# Designing a minibinder for a putative CheW protein

The target is a putative CheW protein from Halanaerobiales.

Target sequence: MLSKFNKGQKEVKKEEKQFVVFTVSGEHFGVDIHQTREIINTTELTFVPNAPSFVKGVINLRDEIIPIINLKKRLSLKDNESADEEKIIIVEINNNLIGMQVDDVKEMIRLNVDEIADPPEIIKGINKNYLSGVGKLNEKLLIILDLANILTKEEIEELDNVDLG

Starting 84-residue binder: NNNRPLTRYEREMIRKMREGFEELMEAAEEVIEAGAEPTADELYEMFNEFFLQFKDEVKTREIMRVLRELVDEFQAFVREYEAQ

Co-folded model of the target and the binder:
Amino acid sequence: MLSKFNKGQKEVKKEEKQFVVFTVSGEHFGVDIHQTREIINTTELTFVPNAPSFVKGVINLRDEIIPIINLKKRLSLKDNESADEEKIIIVEINNNLIGMQVDDVKEMIRLNVDEIADPPEIIKGINKNYLSGVGKLNEKLLIILDLANILTKEEIEELDNVDLG
Amino acid sequence: NNNRPLTRYEREMIRKMREGFEELMEAAEEVIEAGAEPTADELYEMFNEFFLQFKDEVKTREIMRVLRELVDEFQAFVREYEAQ
Repeated sequence: MLSKFNKGQKEVKKEEKQFVVFTVSGEHFGVDIHQTREIINTTELTFVPNAPSFVKGVINLRDEIIPIINLKKRLSLKDNESADEEKIIIVEINNNLIGMQVDDVKEMIRLNVDEIADPPEIIKGINKNYLSGVGKLNEKLLIILDLANILTKEEIEELDNVDLG
Repeated sequence: NNNRPLTRYEREMIRKMREGFEELMEAAEEVIEAGAEPTADELYEMFNEFFLQFKDEVKTREIMRVLRELVDEFQAFVREYEAQ
């Protein structure tokens, strides 16, 4: 009987997260698959005059207008590389659908929570406020985004109040 | 609308994904039955191979929802295996 109670503690010790791994400007990032709503091929972005500065453009996806944020600028990544941004990852942030344009989606990986370290104050020039952790992907660094903090509350309110379509 | 009927494309992709997942589960179970002791990482490499087959076909929210269900199902399978 006691062994059945101890199963709950085993599950805490084996807590795992699944990440969609993608690249931006040569760096490997991860987002939790449960926060991911769609992964699509990049399509032409529609420029929106008077959109907030963090919005790169919008797409129309099955009658939904989805803002595409300027992820490279937000993460202070180099914008001068000629990498093709071939994918859009659509996530949900506080009931808003937001698109992130990325170079490519590489794989899915599992990490135990024990394998995820707290991010330093700055890693690869990225402010830790946008990150939930760092991990290892074979011989490479995996930078895990904190989607809850990618946009501020004020920025989310700006999206709610702007006419994007 | 999240509750709309599935399109023909969605039904076909979901069917193919579920068939691919069944093949993954059969392969994983066969490896375990053969007496190999795969690590959780090795089992998840098999899942990644499945994911890579479909990553370019996960084009709608409904297909993505099924993929997330399969992730959860595989995770539960690995957890049960590790608890042995």

All structures and binding outcomes here are computed predictions, with no experimental measurements behind them.

## Binder helices 2 and 3 and their connecting loop

Is F47K+L52F+R68K likely to harm binding, compared with the starting baseline?

Result: Yes, it is likely harmful. These edits alter two hydrophobic positions in binder helix 2 and a basic one in helix 3. Neither design has a reliable modelled placement, so contacts cannot explain the decline, and no single edit can be blamed.

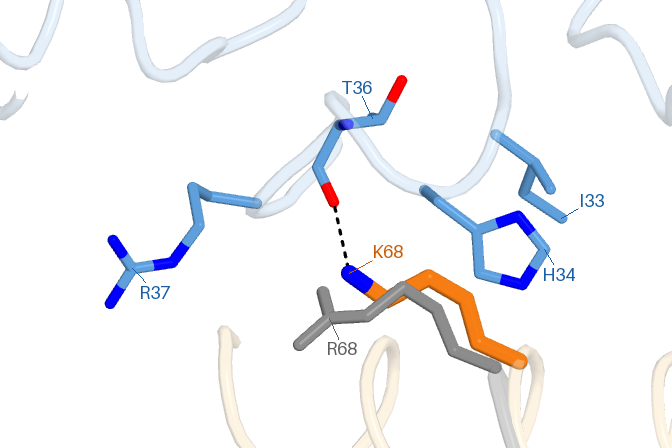
R68K near target I33, H34, T36 and R37, with the old side chain gray, the new one orange and target residues blue. Dashes in these pictures mark polar contacts in a single prediction; the description keeps to bonds found in a majority of the models.

Is the V58L candidate predicted to bind more strongly or more weakly?

Result: Much more strongly. The binder now has a well-defined placement, in which loop residue L58 packs against target I39 and shares a backbone-to-backbone hydrogen bond with it. Leucine's longer reach may seat the loop so that the backbones can pair. This candidate becomes the baseline.

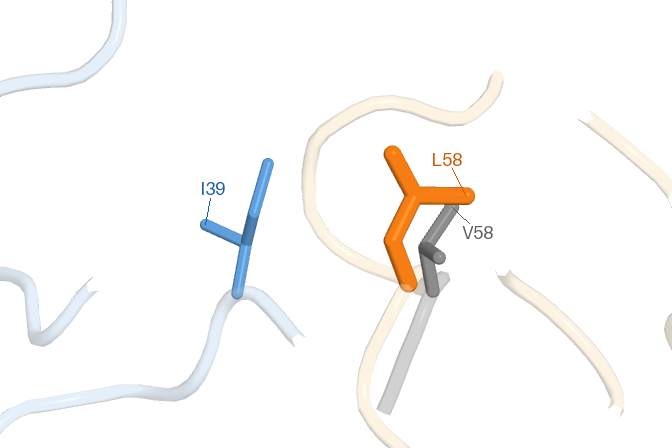
V58L beside target I39.

## The surfaces around target H34 and M108

Is R68Y expected to bind worse than the baseline?

Result: Yes, far worse. In helix 3, R68 packs against target I33 and H34 and hydrogen-bonds to the backbone of target T36, despite lying near the target's positive R37. Tyrosine keeps only the H34 contact, suggesting that a broad, rigid ring fits poorly here. R68 stays.

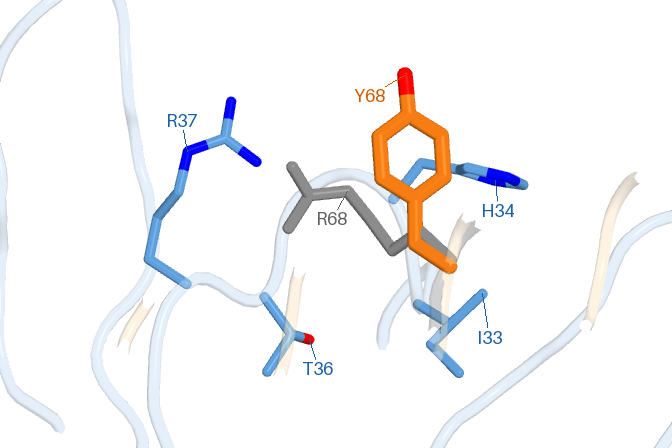
R68Y with target I33, H34, T36 and R37.

Is F47V predicted to harm or help the complex?

Result: Neither; it is roughly neutral. Both side chains reach from helix 2 to target M108, so a smaller hydrophobe seems sufficient. Binder Y44 also gains a hydrogen bond to target E16, while binder F51 and D72 gain packing on target V105 and H34, respectively. The baseline keeps F47.

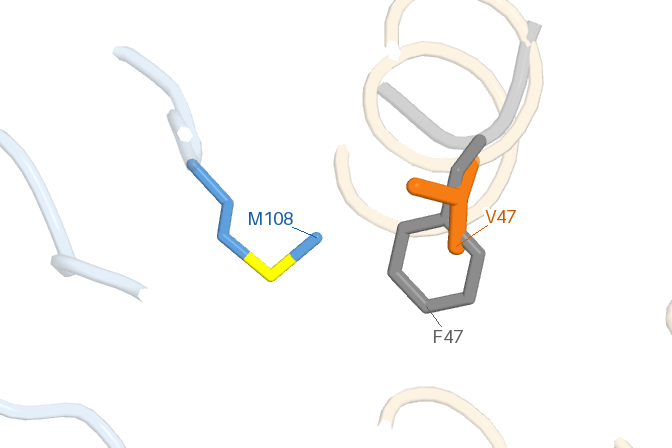
F47V beside target M108.

How does N48S affect the modelled bound state?

Result: It is destabilised. Asparagine and serine at this helix 2 position both hydrogen-bond to the backbone of target M108, so the contacts leave the difference unexplained. The shorter serine might make that bond with poorer geometry. N48 remains.

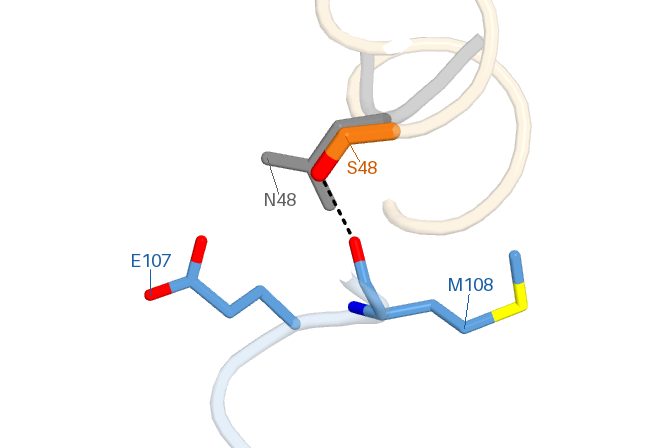
N48S with target E107 and M108.

## The end of helix 3 and the middle of helix 2

Is A83R likely to harm binding?

Result: No, it is likely neutral. At the end of helix 3, alanine only grazes target Q9, whereas arginine forms a salt bridge with target E11. Such a peripheral charge pair may gain little over contact with water. The edit is not kept.

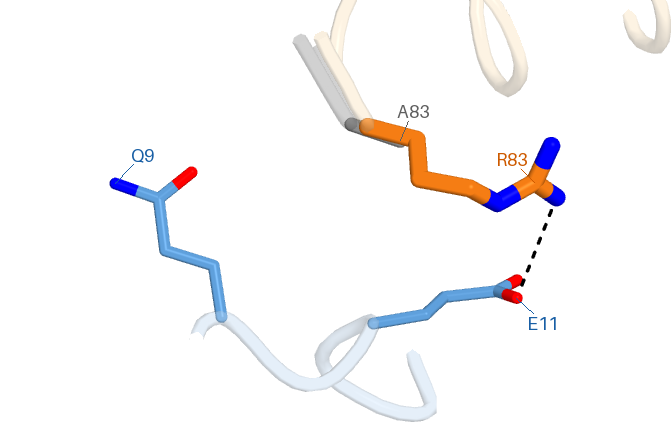
A83R with target Q9 and E11.

Does F51N make predicted binding stronger or weaker?

Result: Much weaker. F51 in helix 2 lies against target E107 and M108; asparagine touches only M108, and the binder shifts. Binder N48 and K55 lose hydrogen bonds to the backbones of target M108 and V105, and binder D56 loses its salt bridge with target K87. New contacts with target R62, E16 and I39 evidently do not compensate. The large nonpolar ring probably holds this helix in position, and the baseline retains it.

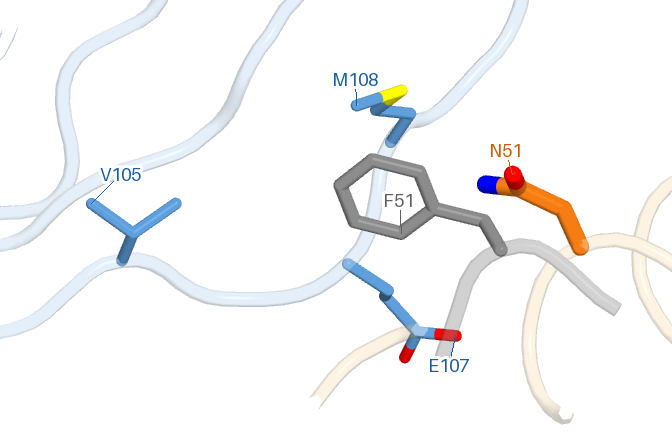
F51N with target V105, E107 and M108.

## The surface around target I33 to N41

Is K59S expected to bind worse than the baseline?

Result: No, it is about equivalent. This loop lysine only brushes target E38, I39, I40, N41 and R62, and serine brushes all but N41. Neither length nor positive charge appears necessary here. K59 stays for now.

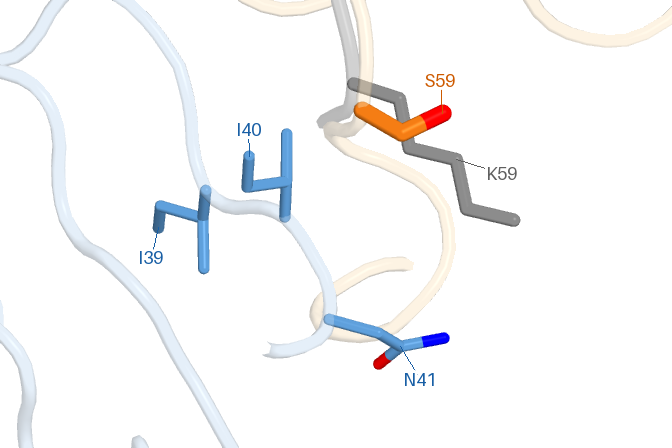
K59S with target I39, I40 and N41.

Is L58A predicted to harm or help the complex?

Result: It is very harmful. Leucine packs on target I39 and pairs with its backbone, but with alanine the binder has no dependable placement, just as with valine. Any of the three could make the backbone bond, so leucine's side chain probably secures the loop. L58 stays.

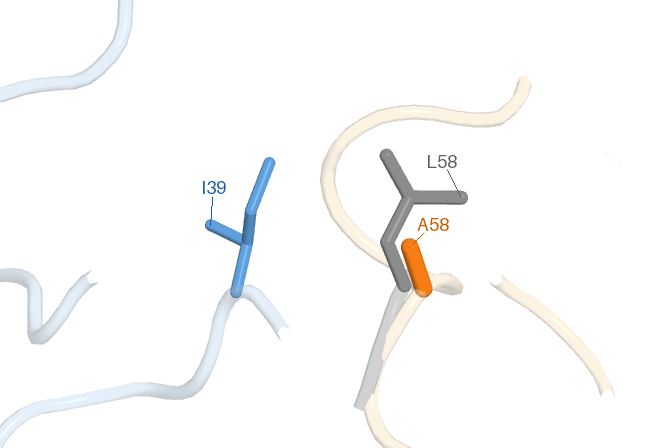
L58A beside target I39.

What does R68I do to the modelled bound state?

Result: It stabilises it. Isoleucine gives up the hydrogen bond to target T36 but preserves packing on target I33 and H34, and it removes a positive charge near target R37. Tyrosine also removed that charge, so the benefit probably depends on a compact hydrophobic fit as well. R68I joins the baseline.

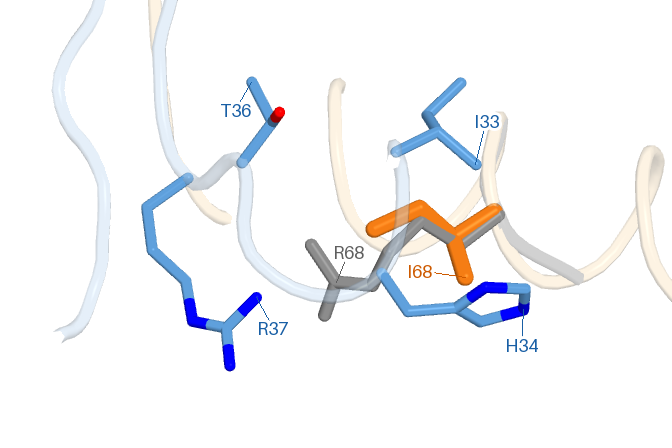
R68I with target I33, H34, T36 and R37.

Is K59N likely to harm binding?

Result: No, it is likely beneficial. Asparagine skims the same target residues as serine did, while binder R61, L67 and V71 lose packing on target E38, I33 and M108, respectively. These contacts do not explain the gain. Nor does charge removal alone, given serine's result; asparagine may suit the loop's shape. K59N is carried forward.

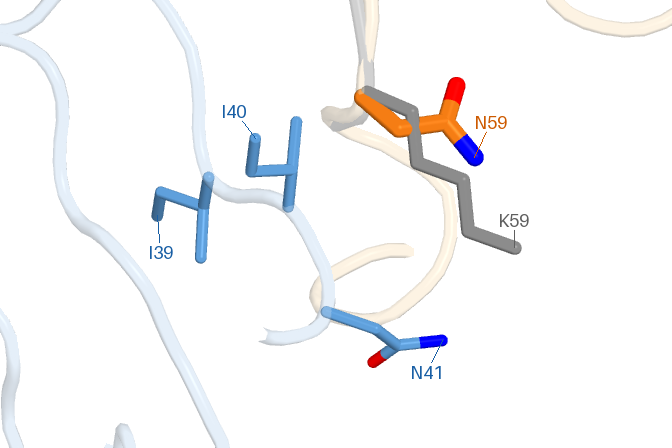
K59N with target I39, I40 and N41.

## Across binder helices 2 and 3

Is L52M+K55V+R79D predicted to bind more strongly or more weakly?

Result: More strongly. In helix 2, position 52 moves its packing from target E107 to K106, and position 55 trades a hydrogen bond to target V105's backbone for hydrophobic contact with that residue. In helix 3, position 79 loses its salt bridge with target E16 and has no lasting contact. Binder Y44 gains packing on target Q18 and M108, as does binder N48 on target E107. Broader packing may outweigh the lost polar bonds, though no edit can be credited alone. All three enter the baseline.

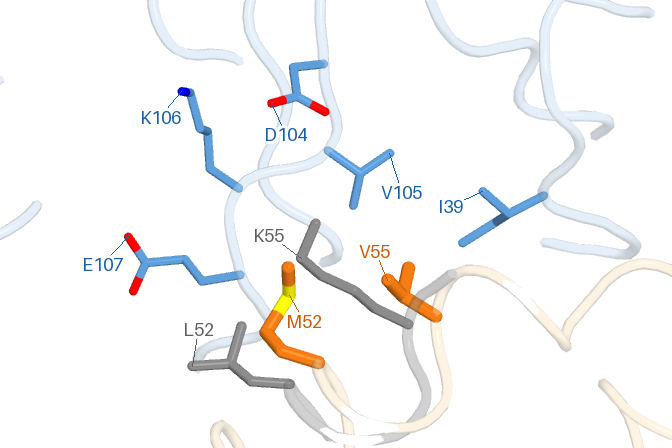
L52M+K55V with target I39, D104, V105, K106 and E107.

Is D41E+I68F+Q75L expected to bind worse than the baseline?

Result: Yes, far worse. In helix 2, E41 lacks aspartate's salt bridge with target R110. In helix 3, F68 still touches target I33 and H34, while L75 packs on target Q18 and R110 in place of glutamine's hydrogen bond to Q18 and packing on E16.

Binder Y44, L58 and V71 lose packing on target Q18, I39 and I33, respectively, and binder D79 nears the like-charged target E16. The ring at 68 recalls R68Y, but the cause cannot be isolated. None of these edits is kept.

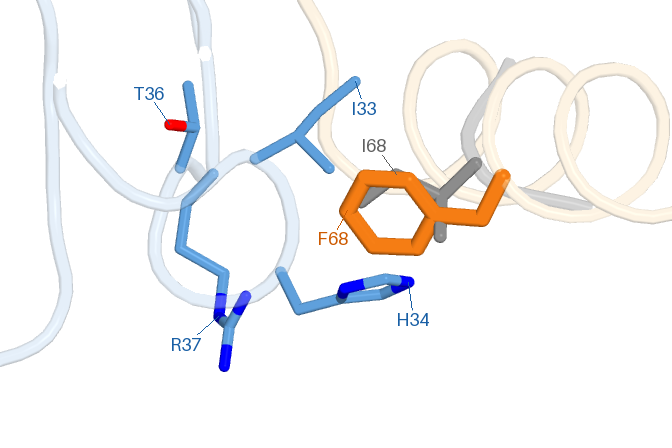
I68F with target I33, H34, T36 and R37.

## Charged positions in helices 1 and 2

Is D56Q predicted to harm or help the complex?

Result: It is very harmful. D56 in helix 2 forms a salt bridge with target K87, which neutral glutamine hardly reaches. Binder Y44 also loses packing on target Q18, although binder V71 regains target M108. The charge pair probably anchors this end of the helix, and D56 stays.

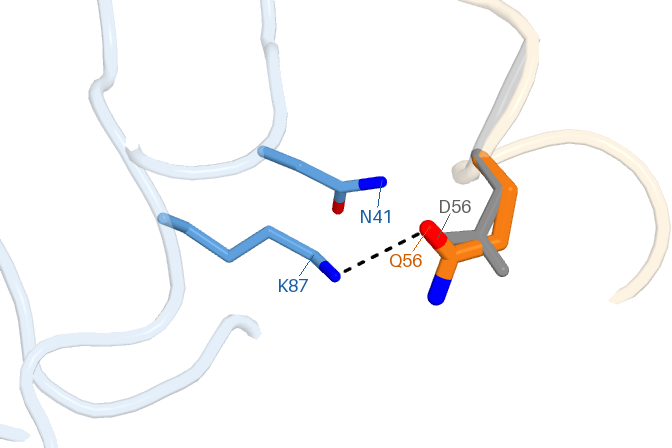
D56Q with target N41 and K87.

How does R18E affect the modelled bound state?

Result: It is essentially unaltered. Neither side chain at this helix 1 position makes lasting contact with the target, which probably explains why the charge reversal is tolerated. Binder R61 is no longer near the like-charged target R62, without evident benefit. The baseline keeps R18.

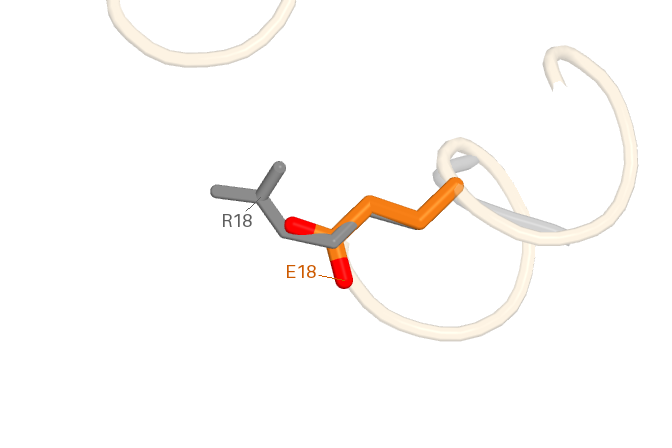
R18E, with no target residue close enough to be drawn.

Is D41A likely to harm binding?

Result: No, it is likely neutral. Alanine in helix 2 loses the salt bridge with target R110 but also removes a negative charge near target E115, and binder E82 pairs with R110 instead. These changes may offset one another. D41 is retained.

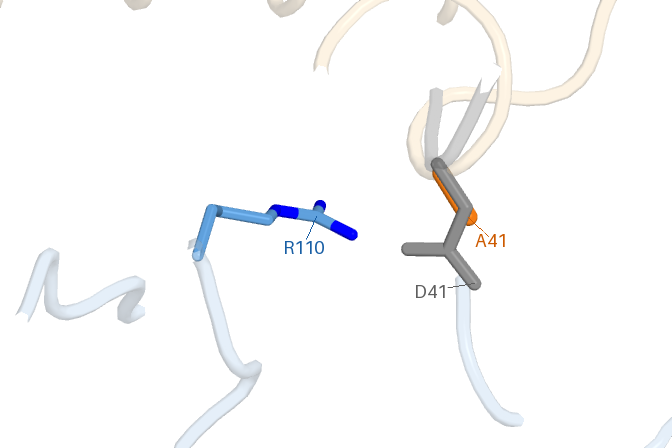
D41A beside target R110.

## The complete interface

The best design carries L52M+K55V+L58 in helix 2 and the loop, with N59, I68 and D79 completing its differences from the start. It has a confidently modelled interface and is predicted to bind far better than the starting design.

Final sequence: NNNRPLTRYEREMIRKMREGFEELMEAAEEVIEAGAEPTADELYEMFNEFFMQFVDELNTREIMRVLIELVDEFQAFVDEYEAQ

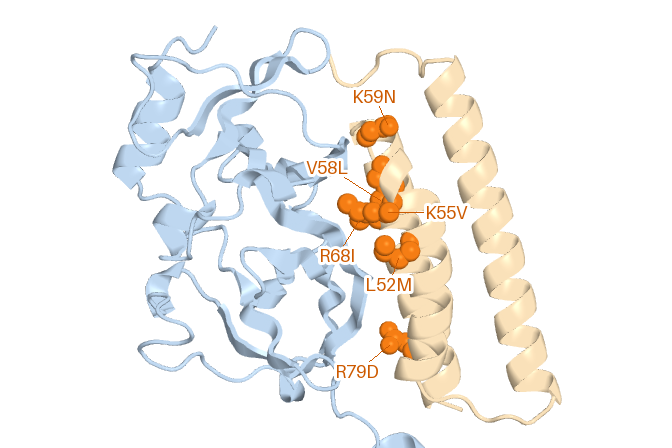
The final complex, with the target pale blue, the binder pale orange and side chains that differ from the start as orange spheres.

The predictions favor leucine at binder position 58 against target I39, a large nonpolar ring at 51 over target V105, E107 and M108, and an acid at 56 facing target K87. They also favor a compact hydrophobe at binder 68 against target I33 and H34, and asparagine at binder 48, bonding to target M108's backbone, and at 59 in the loop.

Binder M52 and V55 extend the packing, though they are supported only jointly with D79. Binder Y44, R61, M64, V71, D72 and Q75 also line the modelled interface, without having been tested individually. Binder 47 tolerates a smaller hydrophobe, and 18, 41 and 83 appear permissive.

The predictions argue against shrinking binder residues 48 or 58, placing a small polar residue at 51, putting an aromatic ring at 68, or neutralising 56. They favor preserving the central packing and the salt bridge to target K87 over adding charge pairs at the rim.